Researcher: The target is the ribonuclease VapC from Pseudomonadota: MLYVDTSVLVAALTHERRTTEMQEWLAAQPAGELAISKWVIAEFSAALSLKVRAGQLAPEHRADALAVFTELVEESFSVLPVSRLDFRTAARFADQHLTGLRSGGALHLAVAANHGAKVHALDRALVQAARALGVGAVLL

The starting minibinder is: MIIYLTDDNLHLVKLFVRLARKFPSLKRFKFVAKSGTEYTYEEAREIVEKNPDDDYSELEKIFLA

Modelled complex:
């Protein structure tokens, strides 16, 4: 199971330097192997709102990106719930202060660890923190 | 689902060509050119495949003229 970090989906579904590469990566993965958490849904919307505020994404094109995201993840991904255990695990990961892990990243790693999934991300700091915590992770 | 094409979102047509084979639910989307002409996913795919690469000039002529 491949846990897809929000950064990968933002890159694939908006206009960024690595958009083509991330689209090709998604297309290359085995059917039924892709997962996100419900936390990714919230983070994706927040990331698009940030792009709109920064003048990097027109509001009408945000609607397009959200429609594509919704269709893609609800029809083709496993969407993992975030449990009470996941929040407790995330708190334990965040307690490891030398990793620099923030709460949002800790939740990704907790859900992935509790489902035996490997995190795939564009965020170097997240991947480094995962490896320090013994959570499987790949920097794309 | 319908995407109204502009010069700012034309890249979405290539997104669908790259992803819809693996993620077939994306084939439900249709595209409306500036002229009002509606294209199915398959019609848009054929146009993109005939106009490969990062050169959007031909896609602009077709979808935004």
């Amino acid at each position: 199971m491949l846990y897809v970090d929000t950064s990968v989906l933002v890159a694939a579904l908006t206009h960024e330097r690595r958009t083509t590469e991330m689209q090709e990566w998604l297309a290359a993965q085995p059917a039924g192997e892709l997962a996100i958490s419900k936390w990714v849904i919230a983070e994706f919307s927040a990331a698009l709102s940030l792009k709109v505020r920064a003048g990097q994404l027109a509001p009408e094109h945000r609607a397009d990106a959200l429609a594509v995201f919704t269709e893609l993840v609800e029809e083709s991904f496993s969407v993992l719930p975030v449990s009470r255990l996941d929040f407790r695990t995330a708190a334990r990961f965040a307690d490891q202060h030398l990793t620099g892990l923030r709460s949002g990243g800790a939740l990704h790693l907790a859900v992935a660890a509790n489902h035996g999934a490997k995190v795939h991300a564009l965020d170097r700091a997240l991947v480094q923190a995962a490896r320090a915590l013994g959570v499987g992770a790949v920097l794309l | 689902m319908i995407i109204y094409l502009t010069d700012d979102n034309l890249h979405l047509v290539k997104l669908f060509v790259r992803l819809a084979r693996k993620f077939p639910s994306l084939k439900r989307f249709k595209f409306v050119a500036k002229s009002g002409t509606e294209y199915t996913y398959e019609e848009a795919r054929e146009i993109v495949e005939k106009n490969p690469d990062d050169d959007y000039s031909e896609l602009e002529k077709i979808f935004l003229a």

Modeller: Every structure and every effect on binding here is a computed prediction, not a measurement.

Researcher: The first candidate is R28K. What happens to the salt bridge between binder Arg28 and target Glu71?

Modeller: Predicted affinity is about the same, so the starting design remains our reference. Lysine keeps the bridge, suggesting that either positive side chain serves.

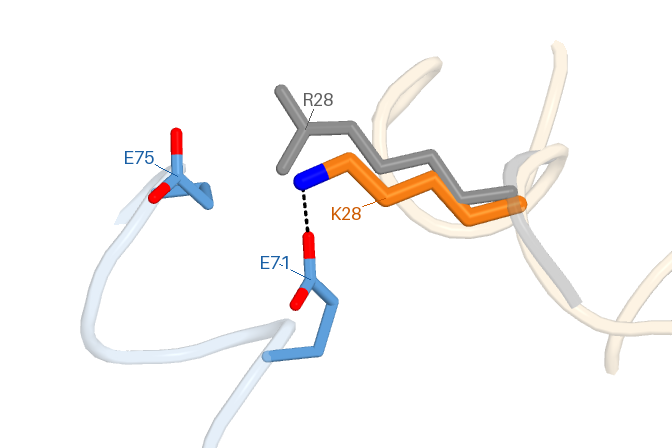
R28K beside target Glu71 and Glu75, with the old side chain gray, the new one orange and target residues blue. Each close-up shows one of several predicted models, with close polar atoms joined by dashes; the description keeps to bonds found in a majority of the models.

Researcher: What about L15D, L19A and K22R? In the binder's first helix, Leu15 touches target Leu13 and Gln23, Leu19 touches Gln23, and Lys22 meets Ala27.

Modeller: That is a large predicted loss, with no reliable binding arrangement. Placing a charge against target Leu13 may be costly, but the three swaps cannot be separated.

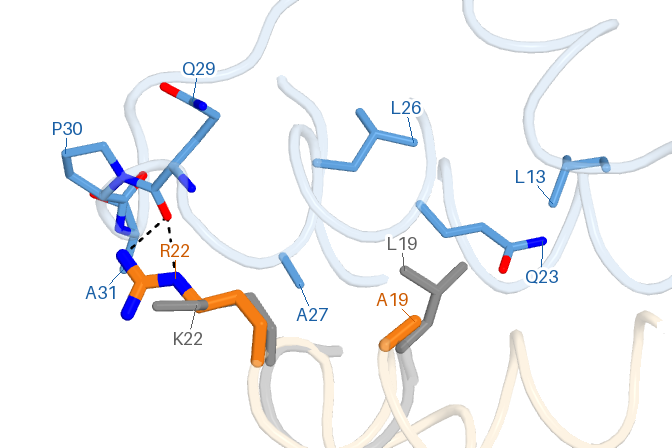
K22R and L19A near target Gln23, Leu26 and Ala27.

Researcher: And L15F with L26A? Besides Leu15, this changes the binder's Leu26, which rests against target Glu71 from the second helix.

Modeller: It comes out far behind in the prediction, and its placement is uncertain. Adding bulk on one helix while removing it from another may upset their fit.

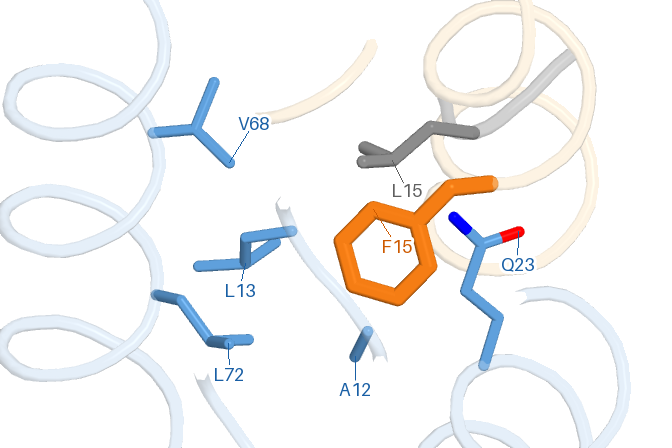
L15F among target Leu13, Gln23, Val68 and Leu72.

Researcher: What does L15F do alone, at that contact with target Leu13 and Gln23?

Modeller: Predicted affinity decreases, though less steeply. There are no trustworthy contacts to read, but the ring seems hard to accommodate in this reference, and L26A probably adds to the previous loss.

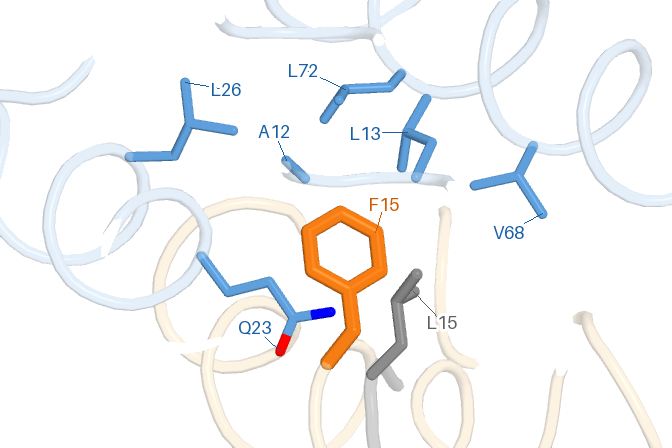
L15F with target Leu13, Gln23, Leu26, Val68 and Leu72.

Researcher: Next are D8H, N9S and L19N. Binder loop residues Asp8 and Asn9 touch target His61, Asn9 hydrogen-bonds to target Asp64, and Leu19 lies against target Gln23.

Modeller: Predicted affinity hardly moves, and the reference stays. His8 still touches His61, Ser9 has no lasting contact, and Asn19 hydrogen-bonds to the target backbone at Gln23 and Ala27. The first helix gains other hydrogen bonds while the second loses some contact with target Glu71, so the changes may cancel.

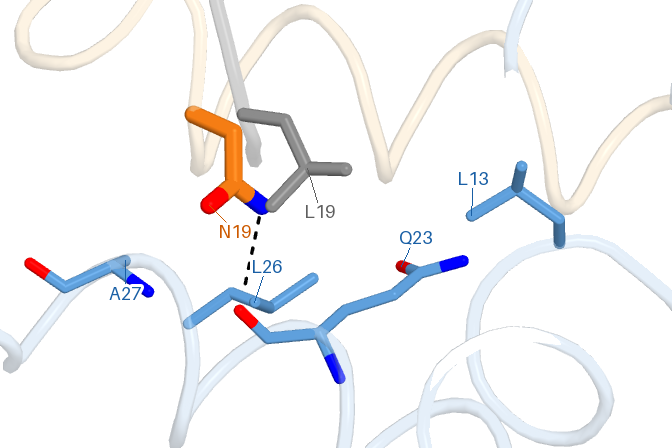
L19N beside target Gln23, Leu26 and Ala27.

Researcher: How does F16L fare? Phe16, in the binder's first helix, sits on target Val68.

Modeller: It comes out ahead in the prediction and becomes the reference. Leu16 keeps the Val68 contact, and binder Leu26 now reaches target Leu72, although binder Arg18 leaves target Thr20. A smaller hydrophobic side chain may let the helices settle more snugly.

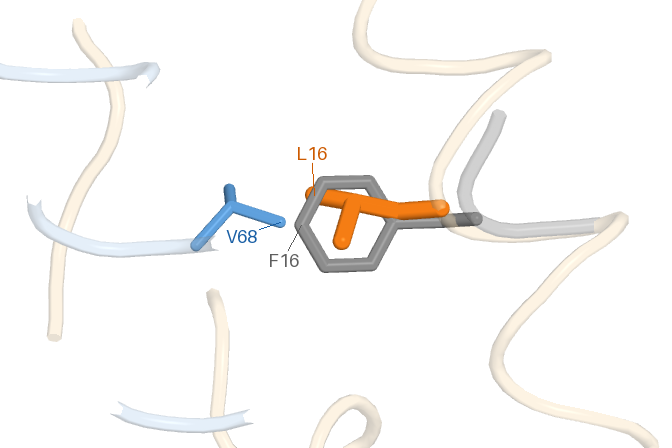
F16L next to target Val68.

Researcher: What of I3K, F23W and R28K? Ile3, on the binder's strand, touches target Asp64. Phe23, in a loop, nestles among target Leu26, Ala31, Leu34, Leu72 and Ser76, while Arg28 pairs with target Glu71.

Modeller: Predicted affinity is much lower. Lys3 only grazes Asp64, and Trp23 gains a hydrogen bond to Ser76 but loses target Leu26 and Ala31. Lys28 keeps its bridge and is neutral alone, so suspicion falls on the other two swaps, perhaps including an oversized ring.

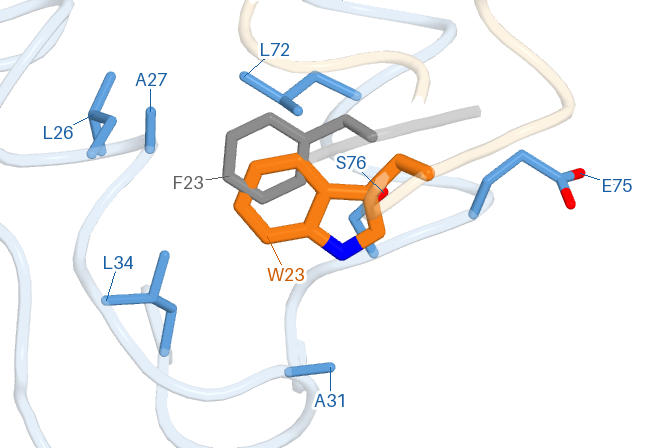
F23W among target Leu26, Ala31, Leu34, Leu72 and Ser76.

Researcher: And S25A, R28K and E46A? Binder Ser25 touches target Glu71 and Glu75, Arg28 has its salt bridge, and Glu46, in the third helix, has no stable target partner.

Modeller: There is no real predicted change, so the swaps are not kept. Ala25 retains Glu75, Lys28 retains the bridge, and Ala46 stays off the interface. The serine hydroxyl appears dispensable here.

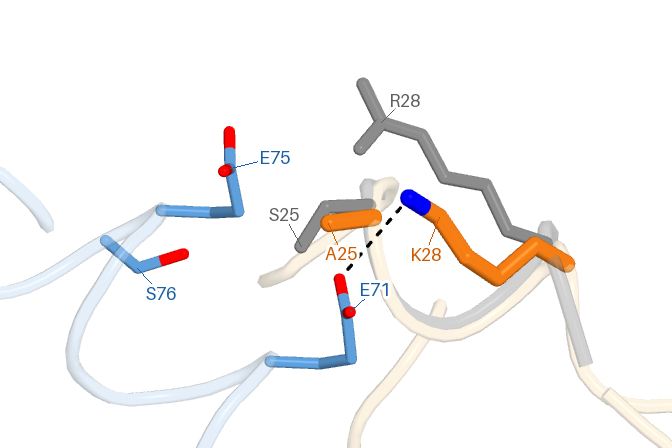
S25A and R28K near target Glu71, Glu75 and Ser76.

Researcher: What happens with L19H alone, where the leucine touches target Gln23?

Modeller: Predicted affinity decreases sharply, and the binder has no dependable placement. Polarity alone seems an unlikely cause, since asparagine is tolerated there in an earlier combination. The ring may fit poorly in these surroundings.

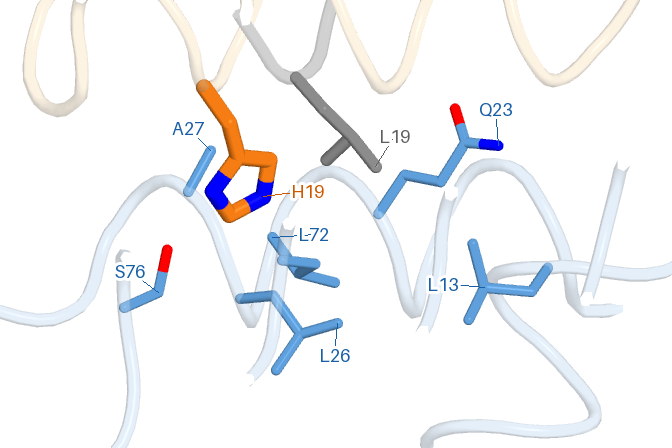
L19H near target Gln23, Leu26 and Ala27.

Researcher: And L15P, replacing the leucine against target Leu13 and Gln23?

Modeller: A large predicted loss. Pro15 keeps Gln23 but loses Leu13, while binder Leu12 and Arg18 let go of target Asp64 and Gln23, respectively. Proline lacks the backbone hydrogen-bond donor a helix uses, so it probably distorts this one.

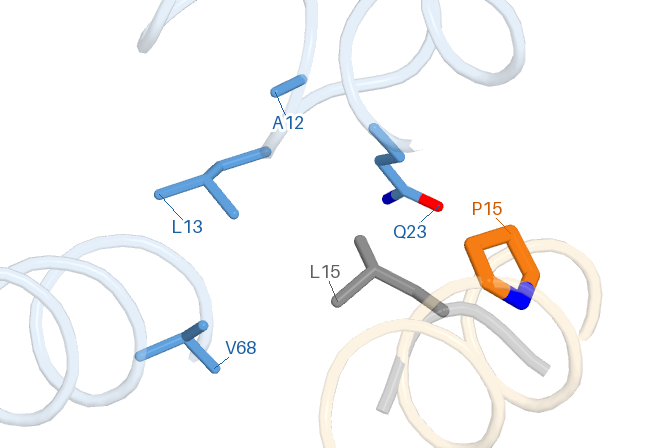
L15P beside target Leu13, Gln23 and Val68.

Researcher: Next come L19M, K22Y and F23L. Binder Leu19 meets target Gln23, Lys22 touches target Ala27 and Pro30 and hydrogen-bonds to the Gln29 backbone, and Phe23 occupies the target's leucine cluster.

Modeller: This candidate falls far behind in the prediction, without a clear bound position. It may sacrifice the lysine's hydrogen bond and underfill the cluster, though no single swap can be blamed.

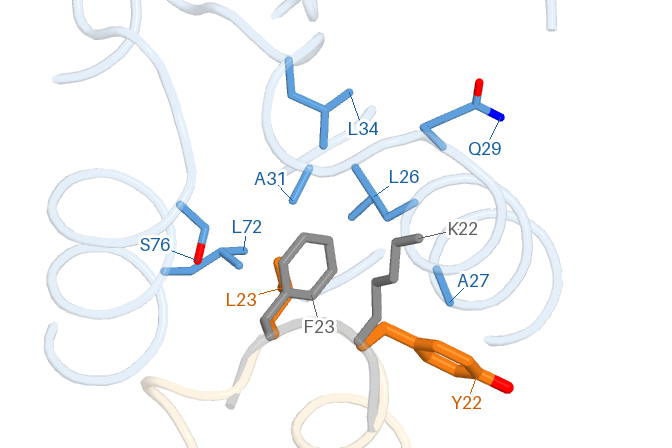
F23L and K22Y, laid onto the reference's pose, near target Ala27, Gln29, Leu34 and Leu72.

Researcher: What about D8R with L26Q? Binder Asp8 touches target His61, and binder Leu26 lies against target Glu71 and Leu72.

Modeller: Predicted affinity is far lower, and the docking is unresolved. Glutamine may suit the nonpolar Leu72 contact poorly, but the loop's charge reversal could also matter.

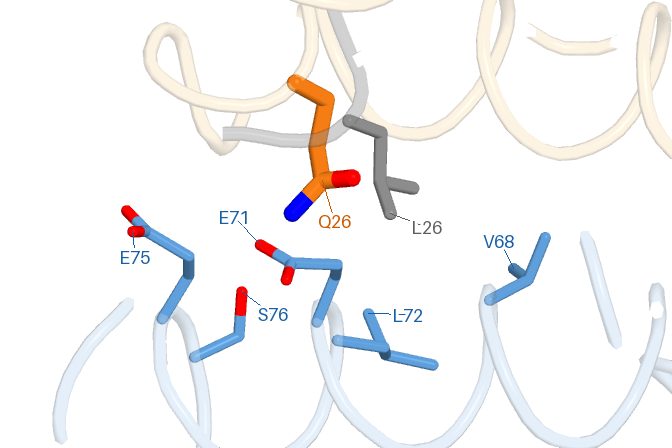
L26Q near target Val68, Glu71 and Leu72.

Researcher: How about D7P, D8E and A20G? Of binder loop residues Asp7 and Asp8 and first-helix Ala20, only Asp8 consistently touches the target, at His61.

Modeller: Predicted affinity increases, making this the new reference. Glu8 just brushes His61, while Pro7 and Gly20 have no regular partners, so the contacts do not explain the gain. Proline might stiffen the loop, but that is conjecture.

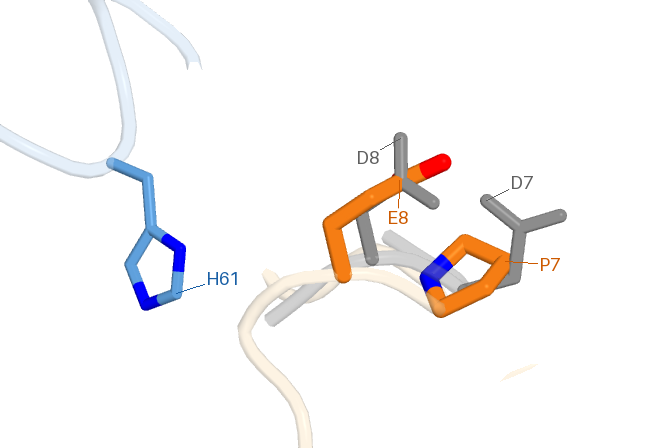
D8E and D7P near target His61.

Researcher: What does F23E do? The binder's ring currently touches target Leu26, Leu34, Leu72 and Ser76.

Modeller: It brings a large predicted loss. Glu23 hydrogen-bonds to Ser76 but gives up the leucines. This lone swap suggests that a polar bond cannot replace hydrophobic packing here.

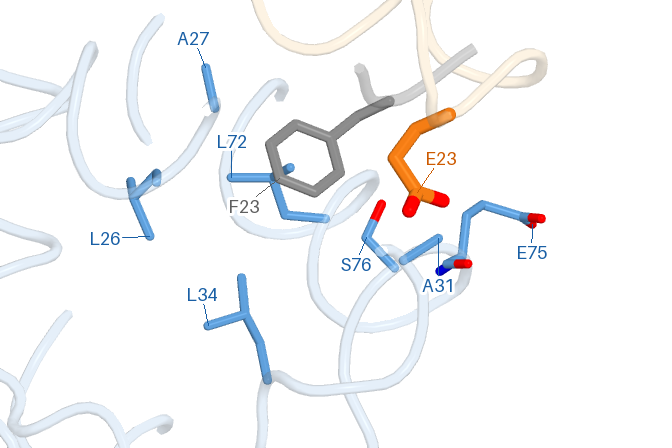
F23E among target Leu26, Leu34, Leu72 and Ser76.

Researcher: And L15F together with L19H? Both binder leucines touch target Gln23, and Leu15 also meets target Leu13.

Modeller: The pair comes out ahead in the prediction and is carried forward. Phe15 keeps Leu13 and Gln23 and extends to target Val68 and Leu72, while His19 rests on target Ala27. Binder Leu12 gains target Leu13 and Val68, and this broader hydrophobic contact may outweigh links lost elsewhere to target Gln23 and Glu71.

Each swap alone is a predicted loss on an earlier reference. They may accommodate each other, or the smaller Leu16 and Gly20 now in the binder may make room; these candidates cannot tell us which.

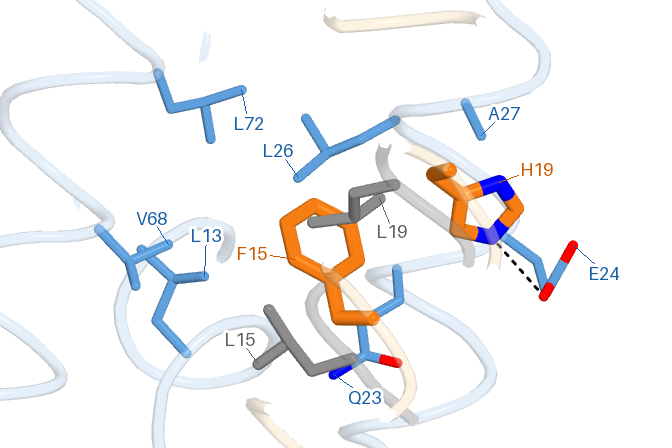
L15F and L19H with target Leu13, Gln23, Ala27, Val68 and Leu72.

Researcher: What about E60K? Glu60, in the binder's fourth helix, makes no persistent target contact.

Modeller: Predicted affinity is lower, so the reference stands. Lys60 also stays clear of the target, yet binder Leu26 loses target Leu72. The charge reversal may act indirectly, but the contacts do not show how.

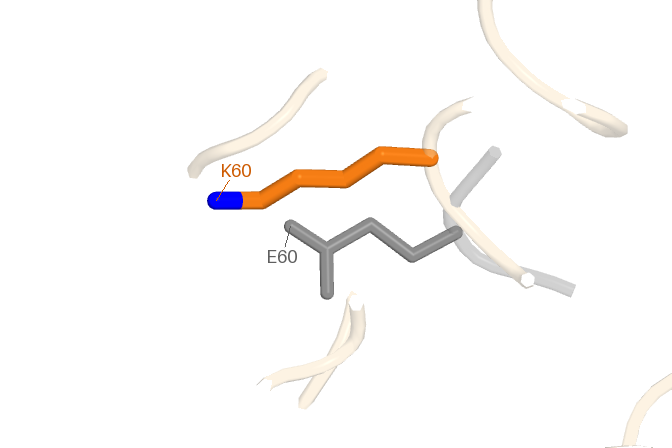
E60K, with the reference binder laid onto the new pose and no target residue near enough to draw.

Researcher: And F15N, H19D and F29E? Binder Phe15 spans target Leu13, Gln23, Val68 and Leu72, His19 touches target Ala27, and loop residue Phe29 covers target Ala67, Val68 and Glu71.

Modeller: Predicted affinity decreases greatly, with no credible bound arrangement. Together, these swaps probably strip away hydrophobic packing and bring a negative charge close to Glu71.

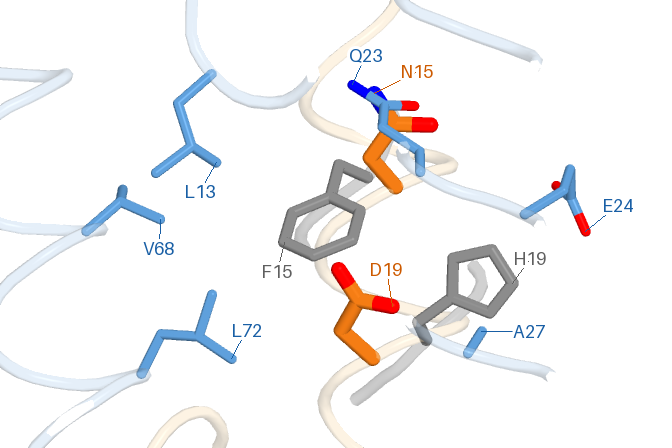
F15N and H19D, laid onto the reference's pose, near target Leu13, Gln23, Ala27, Val68 and Leu72.

Researcher: Which design is best overall?

Modeller: The one carrying D7P, D8E, L15F, F16L, L19H and A20G: MIIYLTPENLHLVKFLVRHGRKFPSLKRFKFVAKSGTEYTYEEAREIVEKNPDDDYSELEKIFLA

Its predicted affinity is far higher than the starting design's, and its interface is modelled with confidence.

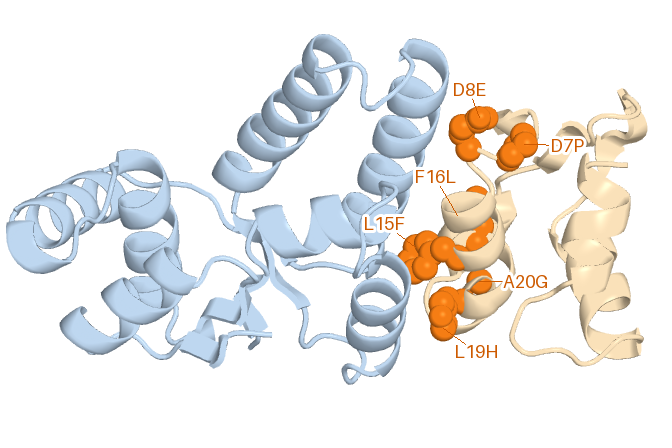
The final complex, with the target pale blue, the binder pale orange and side chains that differ from the start as orange spheres.

Researcher: So what does this target want from a binder?

Modeller: The predictions favor a hydrophobic face over target Leu13, Val68 and Leu72, supplied by binder Leu12, Phe15, Leu16, Leu26 and Phe29. Leucine is preferred to phenylalanine at binder position 16, while Phe15 and His19 are favored only as a pair in the later background. Binder Phe23 covers the target's leucine cluster, and every candidate replacing it shows a large predicted loss.

Around that core, the predictions favor polar partners: binder Thr6 and Asn9 hydrogen-bond to target His61 and Asp64, Lys22 reaches the target's Gln29 backbone, and arginine or lysine at position 28 pairs with target Glu71.

They disfavor proline at binder position 15, acidic side chains on the hydrophobic face, and trading nonpolar packing for a hydrogen bond to target Ser76. Even off the interface, a charge reversal such as E60K can lower predicted affinity.